Side-chain edits to a minibinder against a Catenuloplanes anti-anti-sigma factor

The target is an anti-anti-sigma factor from Catenuloplanes.

Target sequence: MPADARAEFVMDLVSRLPEPERTLVTLRRSGVGEAEIAARLGLTPEQASQSLTRAFAWLRRAMLAETVPDWSGAWGLRIGTEFTAPAEVRLTVTGEIDRDNAAELGECVLAALGAELRPAVLTLDLAGVPLLDVAAARVLRAASEAAASRGTRIELVRMSPAVRAALRVCGLDPLVRD

Starting binder sequence: MEEDEDFDFDDEEDEEKVSYLIAKAFLKEFEKEFKKLSPEKKEEIIKALEFMLENHDFEGSKAYKEFYEKLK

In silico complex, binder last:
Amino acid sequence: MPADARAEFVMDLVSRLPEPERTLVTLRRSGVGEAEIAARLGLTPEQASQSLTRAFAWLRRAMLAETVPDWSGAWGLRIGTEFTAPAEVRLTVTGEIDRDNAAELGECVLAALGAELRPAVLTLDLAGVPLLDVAAARVLRAASEAAASRGTRIELVRMSPAVRAALRVCGLDPLVRD
Amino acid sequence: MEEDEDFDFDDEEDEEKVSYLIAKAFLKEFEKEFKKLSPEKKEEIIKALEFMLENHDFEGSKAYKEFYEKLK
Repeated sequence: MPADARAEFVMDLVSRLPEPERTLVTLRRSGVGEAEIAARLGLTPEQASQSLTRAFAWLRRAMLAETVPDWSGAWGLRIGTEFTAPAEVRLTVTGEIDRDNAAELGECVLAALGAELRPAVLTLDLAGVPLLDVAAARVLRAASEAAASRGTRIELVRMSPAVRAALRVCGLDPLVRD
Repeated sequence: MEEDEDFDFDDEEDEEKVSYLIAKAFLKEFEKEFKKLSPEKKEEIIKALEFMLENHDFEGSKAYKEFYEKLK
């Protein structure tokens, strides 16, 4: 064999998926239809379709992470909370915010707003966020409104040019602070 | 209307339009990085796009289809 096992770029991306998404995509790549995939995995057709949609959205993001410098491409969402000053809270957001996990971000914001401290400023650090879709934008809009009703200003910091562009499309650029 | 700044996502068509515009804006920035890639890496990305677009729709896929067609 003159070429060592040359991994296809697509197969490398697929290998980074968690289960069951990795199996679903592998079967799809092999030409197995969605109905048969659902049957094999004990899923309804809707469950299989939703899982495939998540998986392909993730593959898109992972592919883009290979192109964008300093992007980890980590699967899932992680949020750290830090009380940085007497009236300031910082949420460090890492990973992809999507339809499946956007509510988690919303819950973390509400928890921060409801803390006994009651911050004047809530900062969302987006350095670890490679992509932002409409579900994330909807949550951020709602978070801004909830914060305002409590006298808290939300500020978005450290976003990539791509995330900044998405925020502008969604009318959230007034929240951006550099 | 009490909250009219919610991206007009009252129905699927409005959400799809905003998703398309988000994807378009992202791809404009992504293209800047894409152009810096080696020819081999560009081909890998194009093949990955082709695979994804042929197998399942995803949020904003219409914009990605347009981007792919521009590249091939």

All structures and binding outcomes here are predictions from a modelled interface, not measurements.

1. The first trial makes K47V and F51Y in binder helix 2, where K47 grazes target V10 and F51 lies against target V10, V25, R29 and F56. Predicted binding is essentially unchanged, and the starting design remains the current lead. V47 meets target R6 and A7, while Y51 trades target F56 for M11 and V14, suggesting that this largely nonpolar patch accepts another aromatic ring.

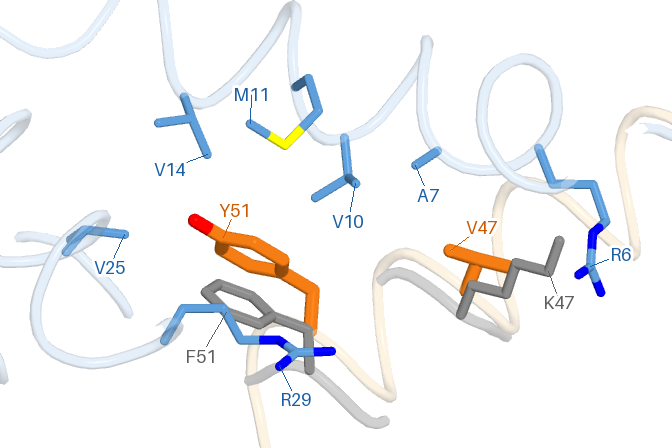
F51Y and K47V near target R6, V10, V25 and R29, with old side chains gray, new ones orange and target residues blue. Dashes in these pictures mark polar contacts in a single prediction; the text counts only contacts that most of the models share.

2. Loop edits E5K and D57K accompany E15K in helix 1 and A48V in helix 2. E5 has no stable partner, D57 brushes target T53, E15 forms salt bridges with target R99 and R138, and A48 touches target F9 and M63. The design ranks about the same and is dropped. V48 keeps both contacts, and no new lysine engages firmly. Binder D10 now pairs with target R138, perhaps offsetting the lost bridges.

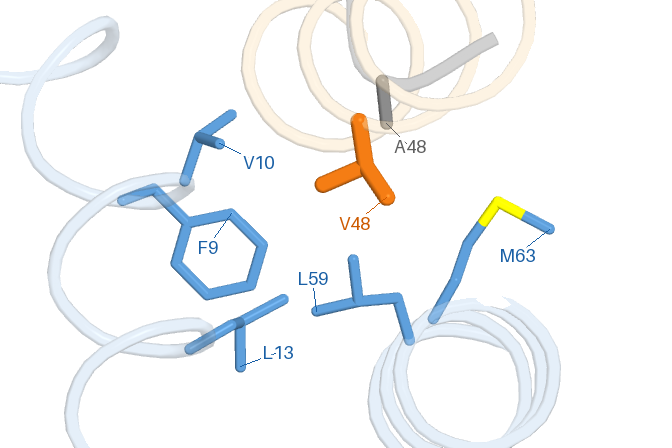
A48V beside target F9, L59 and M63.

3. F9I changes a loop residue touching target V134 and R138, and E33A a helix 1 residue touching target P69. The pair is predicted to strengthen binding and is carried forward. I9 adds target A137, R141 and C170, and its backbone hydrogen-bonds to R138; A33 meets target V68. Binder D10 bridges both arginines, so the smaller, branched residue may seat the loop better, although neither edit is isolated.

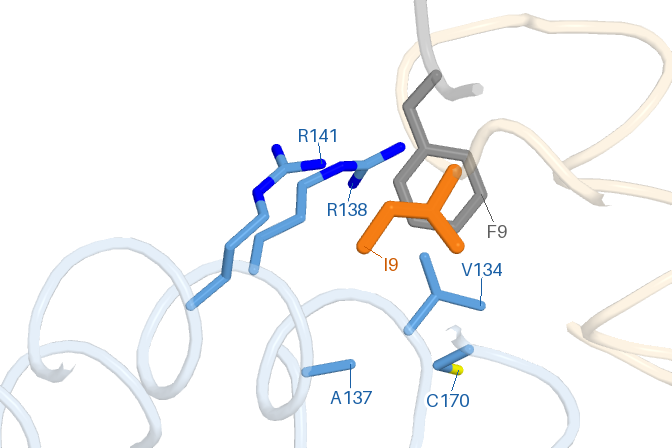
F9I among target V134, A137, R138, R141 and C170.

4. I9W enlarges that isoleucine, while E59Y replaces a loop glutamate paired with target R99. Predicted binding is weaker, so the current lead stands. W9 retains most contacts but no longer rests against target R138, and binder D10 loses its bridge to target R141. Y59 touches R99 without a complementary charge. Excess bulk, lost charge pairing or both could be responsible.

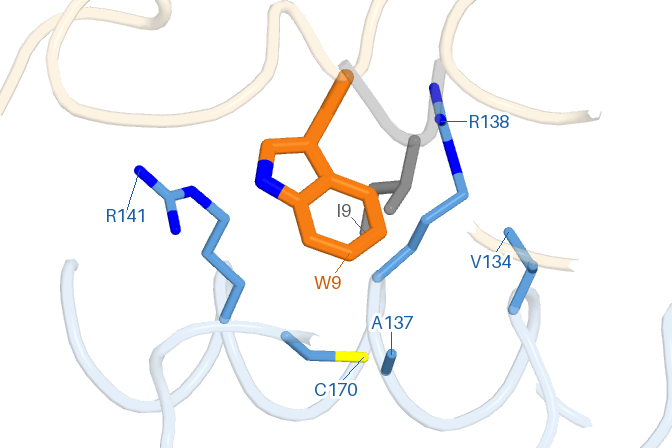
I9W with target V134, R138 and R141.

5. This trial combines D6V, S19E, E44M and D57K. Loop residues D6 and D57 lack stable partners, S19 in helix 1 grazes target V134, and E44 in helix 2 touches target F9. The result is expected to be a stronger binder and becomes the current lead. M44 spans target F9 and T67, while K57 pairs with target E34 and hydrogen-bonds to S49; V6 and E19 make only glancing contacts. Better nonpolar contact and the added charge pair may both contribute.

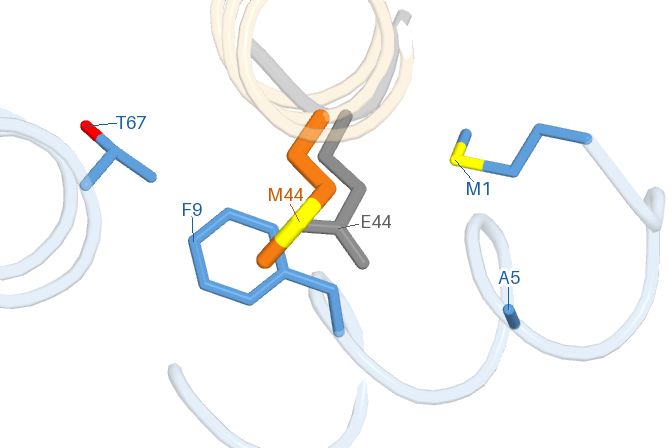
E44M near target M1, A5, F9 and T67.

6. E29A shortens a helix 1 residue lying against target P161 and A162, and N55Q lengthens a helix 2 residue contacting target R28 and F56. The design ranks far worse and is discarded. Q55 keeps both partners, but A29 only skims A162, and binder F26 and Y64 lose, respectively, a contact with target W71 and a hydrogen bond to target R60. A loosened helix 1 is one plausible cause.

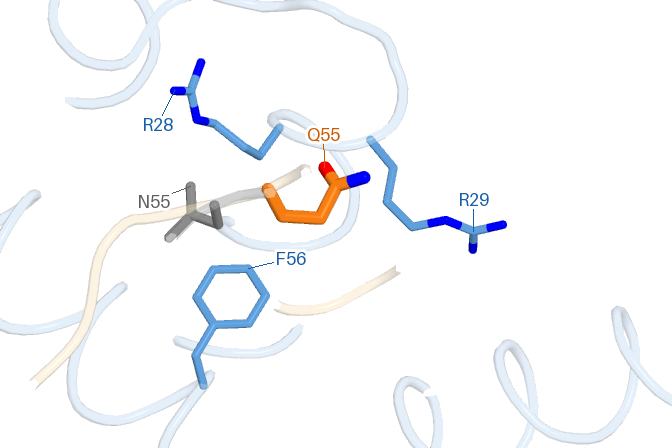
N55Q beside target R28, R29 and F56.

7. E5K and F7Y alter the N-terminal loop. E5 brushes target R168 and V169, while F7 rests on V169 and shares a backbone hydrogen bond with it. Together the edits are expected to help, and both are kept. Y7 reproduces the phenylalanine's interactions and K5 only grazes V169, so the contacts do not explain the gain.

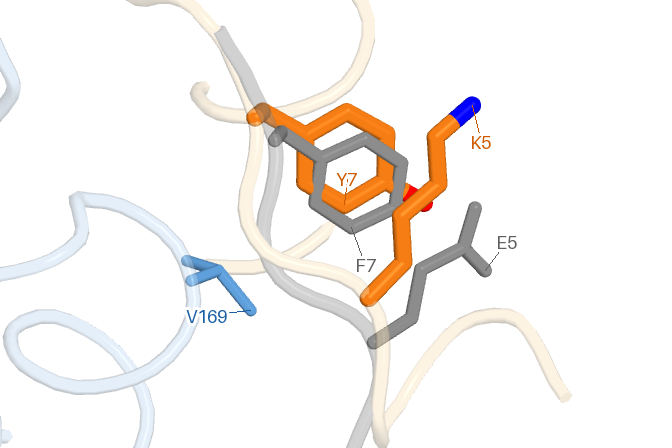
F7Y and E5K next to target V169.

8. E29I replaces the glutamate that touches target P161 and hydrogen-bonds to the backbone of A162; L37H replaces a loop leucine against target V68. The pair is predicted to weaken binding and is rejected. H37 hydrogen-bonds to the backbone of target T67, while I29 scarcely reaches A162. An isoleucine side chain cannot supply the glutamate's hydrogen bond, which may account for part of the loss.

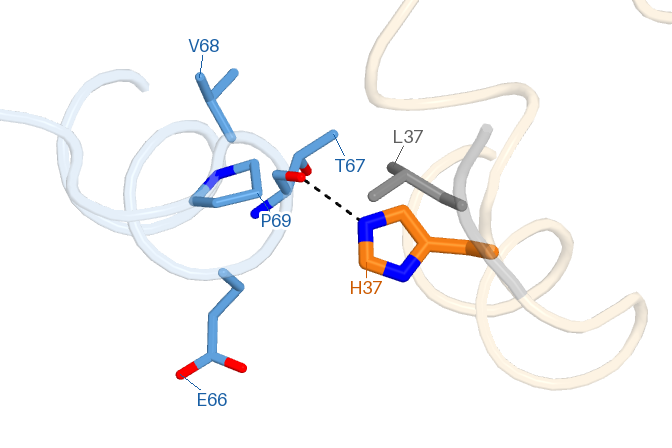
L37H alongside target E66, T67, V68 and P69.

9. K47E reverses a charge beside target R6, and F51L removes the ring lying among target V10, V14, V25, R29 and F56. This variant is expected to be a weaker binder, leaving the current lead in place. E47 gains a salt bridge with R6, but L51 retains only R29. Leucine probably fills the broad patch too poorly for the new bridge to compensate.

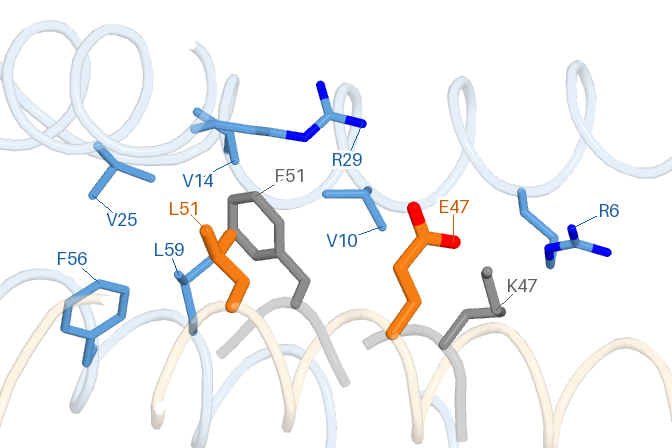
F51L and K47E with target R6, V10, V25, R29 and F56.

10. F51I changes the same ring, while D10E extends the loop aspartate that bridges target R138 and R141. Predicted binding is much weaker, and neither edit is kept. I51 touches target V14, R29 and L59 but misses V10, V25 and F56, and E10 loses both bridges. Reach therefore seems to matter alongside charge, though the two losses cannot be separated.

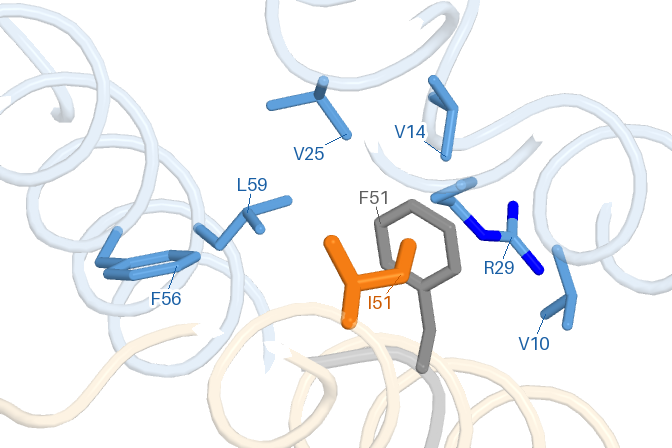
F51I among target V14, V25, R29, F56 and L59.

11. E3M and E59P in loops join F26L and E29A in helix 1. E3 grazes target R168 and V169, E59 pairs with target R99, F26 nestles among target L64, W71, P130 and L131, and E29 contacts target P161 and A162. The combination is expected to hurt greatly and is dropped. M3 meets target A165 and V169, but L26 loses P130 and L131, A29 disengages, and P59 exchanges the salt bridge for contact with target T53. These losses likely accumulate.

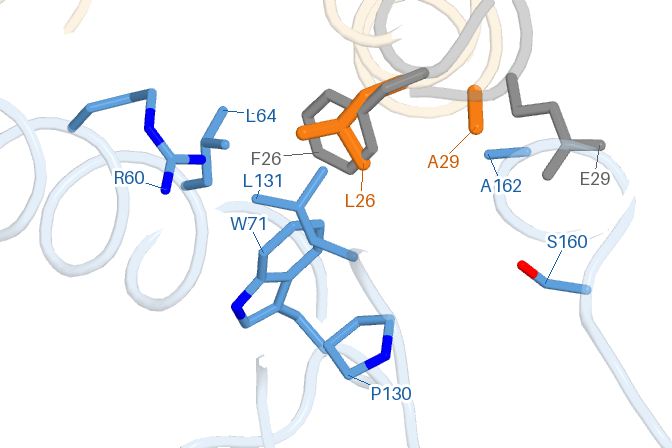
F26L and E29A near target L64, W71, P130, L131 and A162.

12. M44L and M52I replace two helix 2 methionines, the first touching target M1, F9 and T67, the second target F56, L59, R60 and M63. Predicted binding is about the same, so the current lead stays. L44 swaps T67 for target R6, and I52 loses only M63. Both sites appear to tolerate other aliphatic side chains.

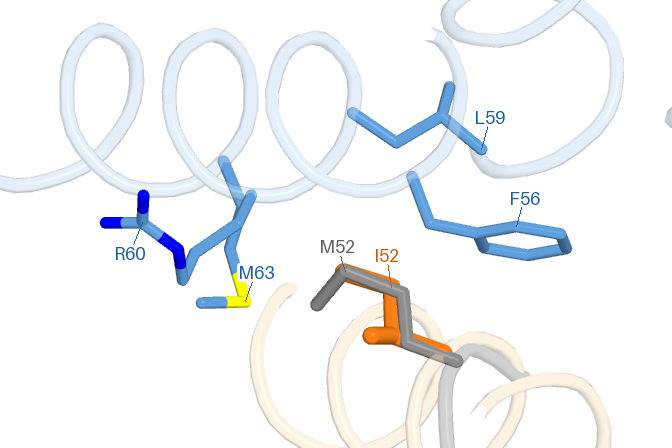
M52I against target F56, L59, R60 and M63.

13. E29I, beside target P161 and A162, is now paired with H56M. The loop histidine hydrogen-bonds to target E34 and T53 and touches L52 and F56. The design ranks far worse and is set aside. I29 again hardly reaches A162, while M56 shifts to target V25, F56 and L59 without those hydrogen bonds. The drop exceeds that of trial 8, suggesting that the histidine's polar contacts matter.

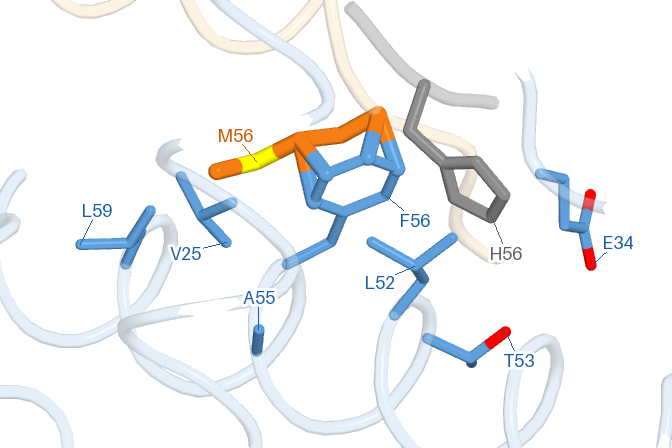
H56M with target V25, E34, T53, F56 and L59.

14. F26V and E29I edit helix 1, removing the ring against target L64, W71, P130 and L131 and the glutamate bonded to target A162. They are predicted to weaken binding and are not adopted. V26 loses P130, and I29 makes only faint contacts. Either the shorter reach or the missing hydrogen bond could explain this.

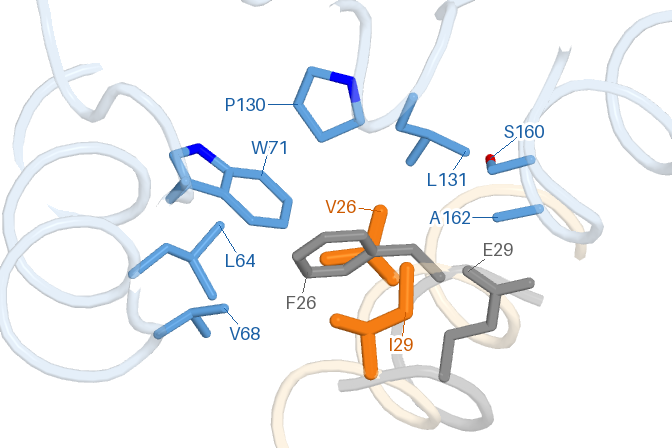
F26V and E29I near target L64, W71, P130, L131 and A162.

15. F26V removes that ring again, now with V18I at a helix 1 position touching target V134. Predicted binding is weaker, and the current lead is retained. I18 adds target V169, but V26 keeps only target W71 and L131, and binder D10 loses its bridge to target R138. An underfilled site at binder position 26 would fit all three trials that shrink it.

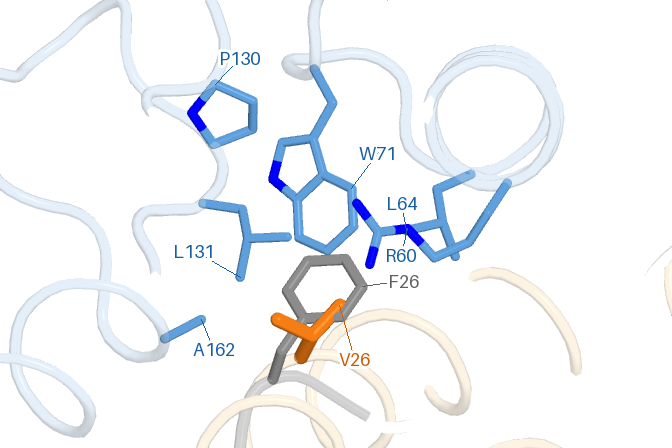
F26V beside target L64, W71, P130 and L131.

The best design overall comes from trial 7 and ranks far better than the start, with a confidently predicted interface. It carries E5K, D6V, F7Y, F9I, S19E, E33A, E44M and D57K.

Final binder sequence: MEEDKVYDIDDEEDEEKVEYLIAKAFLKEFEKAFKKLSPEKKEMIIKALEFMLENHKFEGSKAYKEFYEKLK

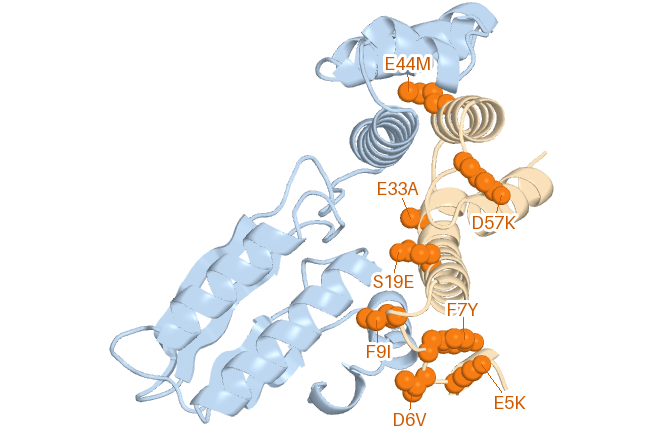
The final complex, with the target pale blue, the binder pale orange and side chains that differ from the start as orange spheres.

Because edits always come in groups, preferences at single positions are inferences. The predictions favor aromatic rings at two binder positions: F26 against target L64, W71, P130 and L131, and phenylalanine or tyrosine at 51 against target V10, V14, V25 and R29. They favor isoleucine over an aromatic residue at binder position 9, and accept methionine or a similar aliphatic residue at 44 and 52.

Among polar contacts, they favor binder D10 with target R138 and R141, binder E29 with the backbone of target A162, binder H56 with target E34 and T53, and possibly binder E59 with target R99. The edits to avoid are shrinking either ring, placing tryptophan at position 9, lengthening D10 and replacing these polar residues with nonpolar ones.